Molecular recognition of phosphatidylethanolamine-binding protein 1 by a helical minibinder

This site on phosphatidylethanolamine-binding protein 1 from Anura posed a problem of mixed chemistry. It consisted mostly of loops, in which nonpolar side chains lay among acidic ones and exposed backbone groups. A partner had to cover the nonpolar surface while accommodating the charges and hydrogen-bonding groups beside it.

Target sequence: MVSQWDGHLQLSDVDEKPKCLLRVKHEKVCIDQLGKEVKPCQITKKPTIEWDGMNPDKLHTVVLTDPDVPSQSDRSMAQWHHYVAVNVKGNDLSTGDTLTEYVGSGAGKDTGLHRYTWVVYEQKGPLKCDEPHIDDRTAAGREKFNVSRFRKKYGLGAPCAGVCFLAEWDETVPALYKQMGVE

Starting binder sequence: QELTDEELYEKAKRVYRRLDRKRDKGKATKEEEQLYFKAFFLMSQLRIYKEKGQKERNDPDFLRWKRAVERAN

Computed backbone of the complex, before any changes:
Amino acid sequence: MVSQWDGHLQLSDVDEKPKCLLRVKHEKVCIDQLGKEVKPCQITKKPTIEWDGMNPDKLHTVVLTDPDVPSQSDRSMAQWHHYVAVNVKGNDLSTGDTLTEYVGSGAGKDTGLHRYTWVVYEQKGPLKCDEPHIDDRTAAGREKFNVSRFRKKYGLGAPCAGVCFLAEWDETVPALYKQMGVE
Amino acid sequence: QELTDEELYEKAKRVYRRLDRKRDKGKATKEEEQLYFKAFFLMSQLRIYKEKGQKERNDPDFLRWKRAVERAN
């Protein structure tokens, strides 16, 4: 299921391949295969997540990034992080400590498909992170995130689950720009 | 007097670089952080227009970014 992670999708910004496929459930779409194409309008709200072998008594770090900012051919702002939570018990995102509040796709008009990447790391124990909190109305600080450096900083191994989806601009993107103060 | 695309790009680049330095020093305000990204998006969109030979400049987000950069010091 994740065998194509380092194949034609070239998801090398995540430096260790996930062990299994993450399923990401939005109200109107389920991201249940690597490289599934979705529309920004389908993913405006924070989803639920699940994966085979999830241990409900473990804590997890959950990250959503876009490495293709502004585009796949110009990654000068990569990686843009859309969600970061730590100390998530099992798969219940509401139990975690959110460092970066969820925002949906802001893929720029005419920039093509972006390879949005969810990863879940199983933690060895609780984390106390020193990154600033970024709310869902703030763009500043989301740019030039390094997920590999982040996971190494906190002693995290290979992701226990992950998935990539593809999205490009649609007419809902400008509302996100307004929400973030960048319209 | 309205800037040409090339003049607008160069102004956006100056604004972006000035604000990048302020951000590195931790001195950018919330509004300056927002302008930093508007300048970046403007530069990116101008490159796309040039590469595609697109002459239309009627995208509402582009126009808002343009106005923000034009008003900046």

The 73-residue binder met the target chiefly through its second helix, with the first and third helices contributing on either side. All structures and binding outcomes described here were computed, and no affinity was measured. Each trial made one or more replacements in the reference, the best binder found up to that point.

1. Met43→Arg, in helix 2, was expected to reduce affinity. Neither side chain made a lasting contact with the target, so the contacts did not explain the loss. An effect on the binder's own fold was possible.

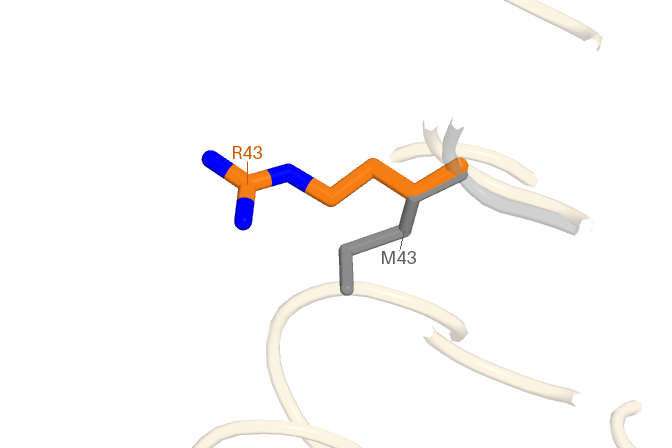
Met43→Arg, with no target residue near enough to draw; in the close-ups, old side chains are gray, new ones orange and target residues blue. In every panel, a dashed line is a polar contact in that particular model; the description keeps to bonds found in a majority of the models.

2. Glu33→His, Gln34→Glu and Phe40→Leu, made together in helix 2, gave a variant predicted to bind far more weakly. In the reference, Glu33 rested against target Ala140, Gln34 against target Gly181, and Phe40 against target Pro70 and Met77. The variant could not be placed reliably on the target, and this trial alone could not apportion the loss.

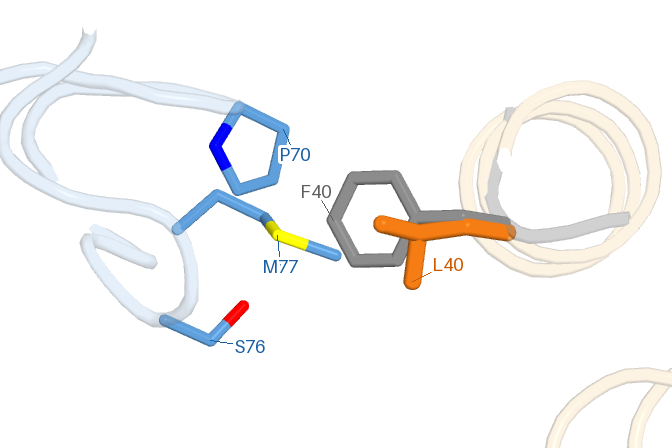
Phe40→Leu, overlaid on the reference pose, with target Pro70, Ser76 and Met77.

3. With Asp61→Arg in helix 3, predicted binding was greatly reduced. The aspartate had lain against target Tyr177, whereas the arginine variant had no well-defined binding mode. A positive charge might seem suited to the nearby target Glu183, but the much longer side chain may have been hard to accommodate.

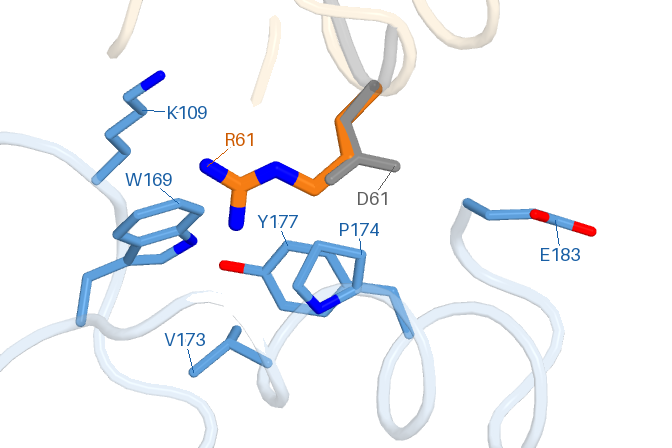
Asp61→Arg, overlaid on the reference pose, with target Lys109, Trp169, Val173, Pro174, Tyr177 and Glu183.

4. Ser44→Phe, in helix 2, left predicted binding essentially unchanged. The serine only grazed target Pro70, while the phenyl ring lay against target Pro70, Asp74 and Thr111. The cost of shielding polar groups from water may have offset the added contact. Serine was retained.

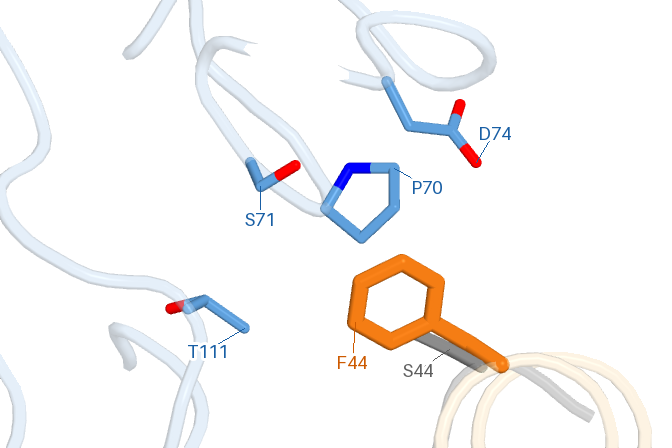
Ser44→Phe with target Pro70, Ser71, Asp74 and Thr111.

5. The variant carrying Trp65→His in helix 3 was expected to be a much weaker binder. The tryptophan had leaned on target Tyr177 and hydrogen-bonded to the backbone of target Val182. With histidine, the placement of the binder became uncertain. Imidazole can also donate a hydrogen bond, but the smaller ring perhaps could not reach the same partner.

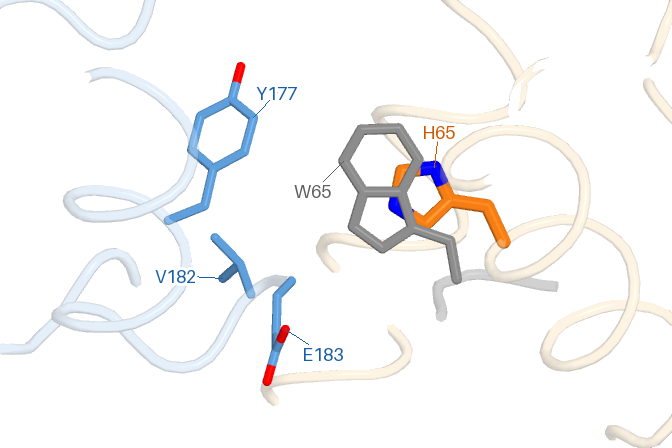
Trp65→His with target Tyr177, Val182 and Glu183.

6. Gln34→Phe, in helix 2, was expected to reduce affinity sharply. The glutamine had fitted against target Gly181, and no dependable complex emerged with phenylalanine. A glycine presents mainly polar backbone, which probably suited a flexible amide better than a rigid, nonpolar ring.

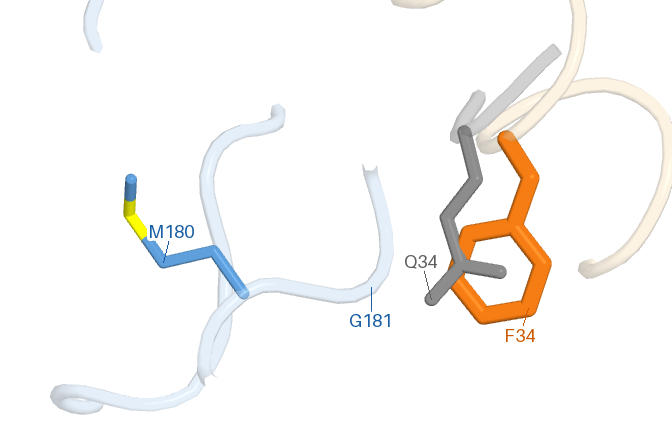
Gln34→Phe with target Met180 and Gly181.

7. Phe40→Leu, now alone, produced a binder predicted to bind much more weakly. The helix 2 ring had covered target Pro70 and Met77, and the leucine variant found no convincing orientation. Flat aromatic faces associate well with proline rings and methionine sulfur, so hydrophobicity alone was apparently insufficient. This replacement could by itself have accounted for the result of trial 2.

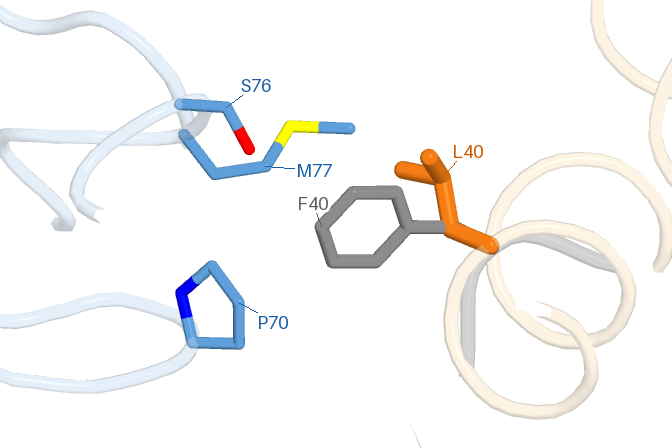
Phe40→Leu as a single replacement, overlaid on the reference pose, with target Pro70, Ser76 and Met77.

8. Predicted binding was greatly reduced by Gln34→Leu in helix 2. In place of the glutamine's contact with target Gly181, there was no trustworthy arrangement to inspect. Leucine is close to glutamine in size, so this result and trial 6 together suggested that the polar amide mattered.

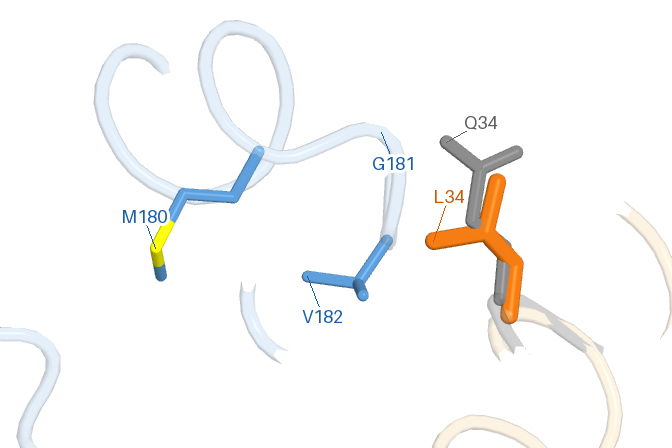
Gln34→Leu with target Met180, Gly181 and Val182.

9. Asp59→Tyr in the loop before helix 3, with Arg64→Lys and Trp65→Gln in that helix, was expected to enhance affinity greatly. Tyr59 lay against target Lys109, which the aspartate had only brushed. Lys64 preserved the salt bridge to target Glu183. Gln65 kept the hydrogen bond to the backbone of target Val182 and contacted target Glu183 instead of Tyr177. Elsewhere, binder Phe41 gained contact with target Tyr177, and binder Gln45 hydrogen-bonded to the backbone of target Lys109. The indole at position 65 was therefore dispensable in this setting, perhaps because glutamine could reach the backbone where histidine could not. No replacement could be credited individually, and all three entered the new reference.

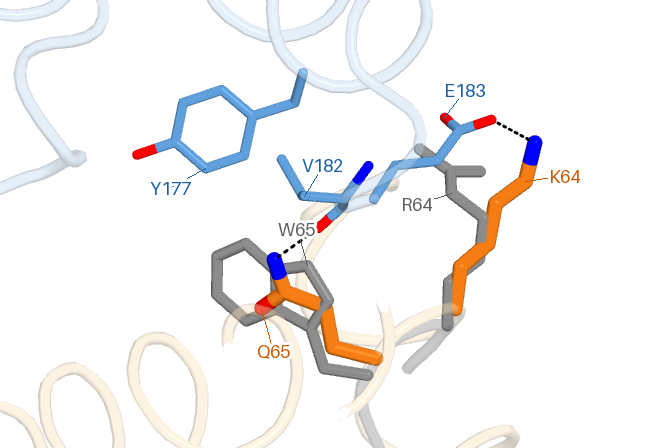
Trp65→Gln and Arg64→Lys with target Tyr177, Val182 and Glu183.

10. With Lys30→Arg in helix 2, the design was expected to be a stronger binder. The lysine had no persistent partner, but the arginine hydrogen-bonded to target Thr138 and to the backbone of target Arg137. Since the charge was conserved, the gain probably came from the reach and multiple donors of the guanidinium group. Arg30 was carried forward.

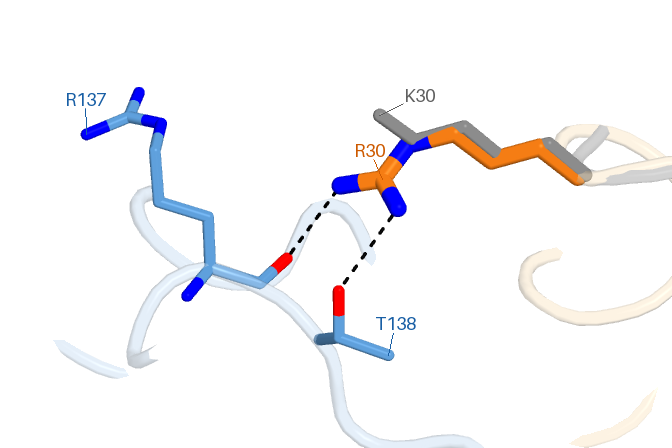
Lys30→Arg with target Arg137 and Thr138.

11. Arg30→Ala and Arg47→Phe in helix 2, combined with Asp61→Tyr in helix 3, were expected to reduce affinity severely. The first removed the donors to target Arg137 and Thr138, and the second removed a salt bridge to target Asp74. The third put a large ring where the aspartate had sat against target Pro174, Tyr177 and the like-charged Glu183. The binder's position was no longer well defined, and any of these changes could have been responsible.

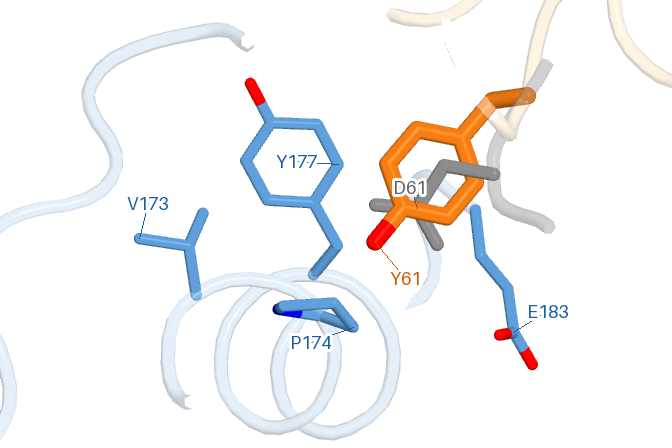
Asp61→Tyr with target Val173, Pro174, Tyr177 and Glu183.

12. A variant with Arg47→His in helix 2, Gln54→Asn in the following loop and Lys64→Tyr in helix 3 was predicted to bind far more weakly. His47 lost the salt bridge to target Asp74, and Asn54 lost the glutamine's marginal contact with target Asp110. Tyr64 still touched target Glu183 but could not pair with its charge. Binder Tyr59 also lost a hydrogen bond to target Trp169. Binder Pro60 reached target Pro174 and binder Asp61 no longer crowded the charge of target Glu183, without making up the deficit. The broken salt bridges were a plausible cause, though neither was tested separately.

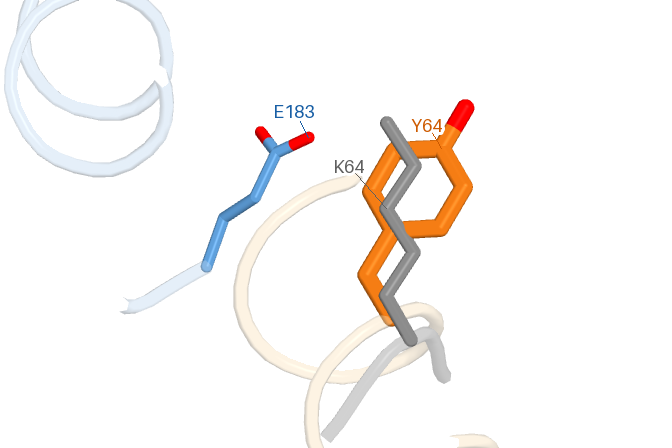
Lys64→Tyr with target Glu183.

13. Predicted binding was reduced when Tyr16→Phe in helix 1 accompanied Phe37→Trp and Lys38→Glu in helix 2. In the reference, Tyr16 touched target Met77, Lys38 touched target Val182, and Phe37 nestled among target Trp80, Ala139, Ala140, Glu143 and Val182. The variant was modelled on a different surface. There Phe16 met target Glu37, Leu113 and Leu166, Trp37 met target Gln4, His8, Leu9 and Leu34, and Glu38 skimmed target His8. The move suggested a poorer fit at the original site, without showing which replacement caused it.

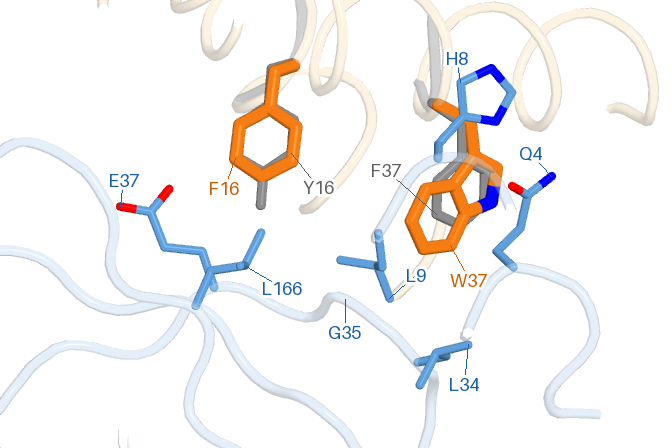
Phe37→Trp and Tyr16→Phe, with the reference binder overlaid on the variant's pose, beside target Gln4, His8, Leu9, Leu34, Gly35, Glu37 and Leu166.

14. Gln54→Ile, in the loop after helix 2, gave a binder predicted to bind more tightly. The isoleucine settled against target Asp110, which the glutamine had scarcely reached, while binder Asp61 lost contact with target Pro174. Isoleucine cannot hydrogen-bond to a carboxylate through its side chain, so the benefit probably reflected a closer fit or a steadier loop. This variant became the reference.

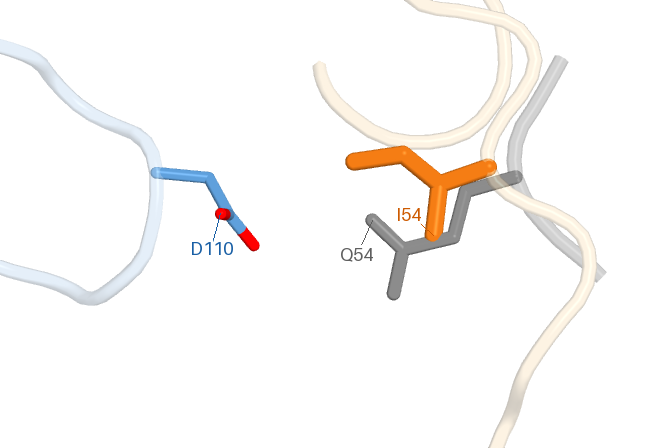
Gln54→Ile with target Asp110.

15. Lys38→Glu, on its own in helix 2, was expected to reduce affinity greatly. The lysine had lain along target Val182, and the glutamate variant could not be positioned with any assurance. The replacement shortened the hydrocarbon stem and brought negative charge toward the acidic end of the target chain at Glu183. Either effect might also have contributed to the displacement in trial 13.

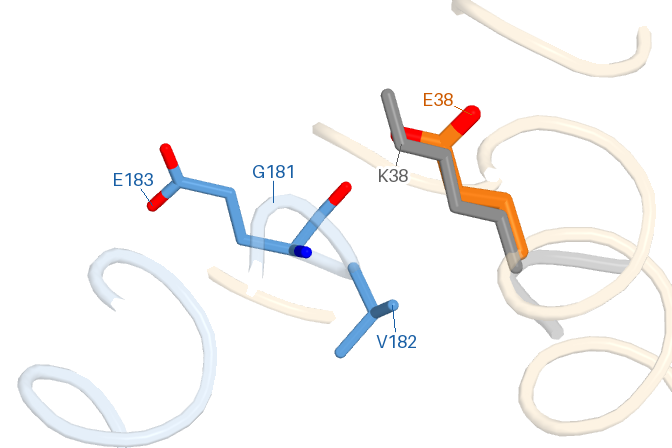
Lys38→Glu, overlaid on the reference pose, with target Gly181, Val182 and Glu183.

16. Arg30→Tyr, Phe40→Asn and Lys52→Asn, all in helix 2, yielded what was expected to be a much weaker binder. Arg30 had hydrogen-bonded to target Arg137 and Thr138, Phe40 had covered target Pro70 and Met77, and Lys52 had hydrogen-bonded to the backbone of target Asp110. No credible binding geometry remained. Given trial 7, losing the ring at position 40 may have sufficed, although the effects were not separated.

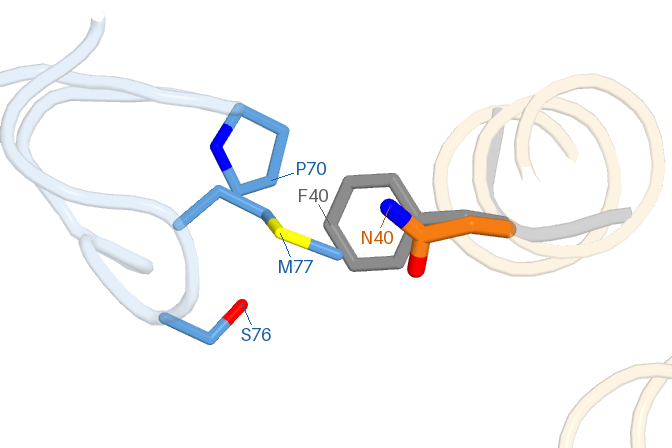
Phe40→Asn, overlaid on the reference pose, with target Pro70, Ser76 and Met77.

17. With Arg23→Asp in helix 1, predicted binding was reduced. A salt bridge to target Glu143 gave way to two neighboring negative charges, and binder Phe37 lost contact with target Trp80. Repulsion probably loosened the adjacent nonpolar contact as well.

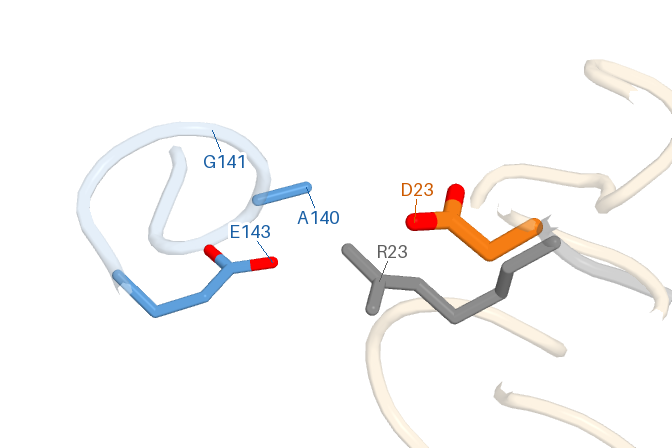
Arg23→Asp with target Ala140, Gly141 and Glu143.

The best design was that of trial 14, carrying Lys30→Arg, Gln54→Ile, Asp59→Tyr, Arg64→Lys and Trp65→Gln. Its interface was modelled with confidence, and it was predicted to bind far more tightly than the starting binder.

Final binder sequence: QELTDEELYEKAKRVYRRLDRKRDKGKATREEEQLYFKAFFLMSQLRIYKEKGIKERNYPDFLKQKRAVERAN

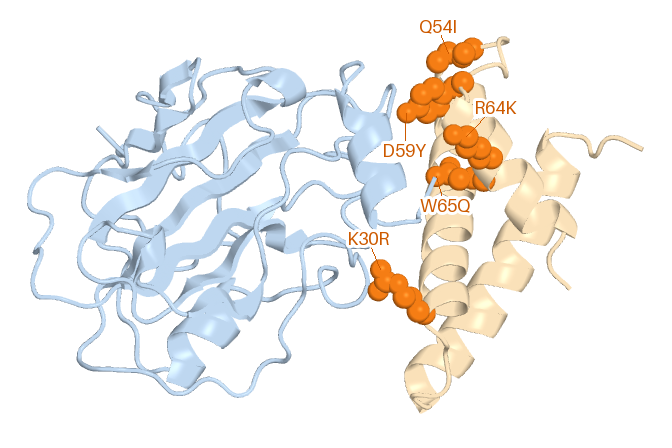
The final complex, with the target in pale blue, the binder in pale orange and the side chains that differ from the start as orange spheres.

The predictions favored an aromatic center on binder helix 2, with Phe37 near target Trp80 and Ala140, Phe40 over target Pro70 and Met77, and Phe41 against target Tyr177 and Val182. Of these, only Phe40 was tested alone. Around the center they favored positive side chains at binder positions 23, 47 and 64, facing target Glu143, Asp74 and Glu183, and lysine at position 38. The latter two salt bridges were removed only in combinations.

Target backbone was best met by long, flexible hydrogen-bond donors: binder Arg30 at Arg137, Gln34 at Met180 in the final model, and Gln65 at Val182. In the binder loop, the predictions favored Ile54 against target Asp110 and, as part of a joint change, Tyr59 against target Lys109 and Trp169. They disfavored acids at binder positions 23 and 38, nonpolar side chains at 34, loss of the ring at 40, histidine at 65, and arginine at 43 or 61. Added bulk at 44 brought more contact but no predicted gain.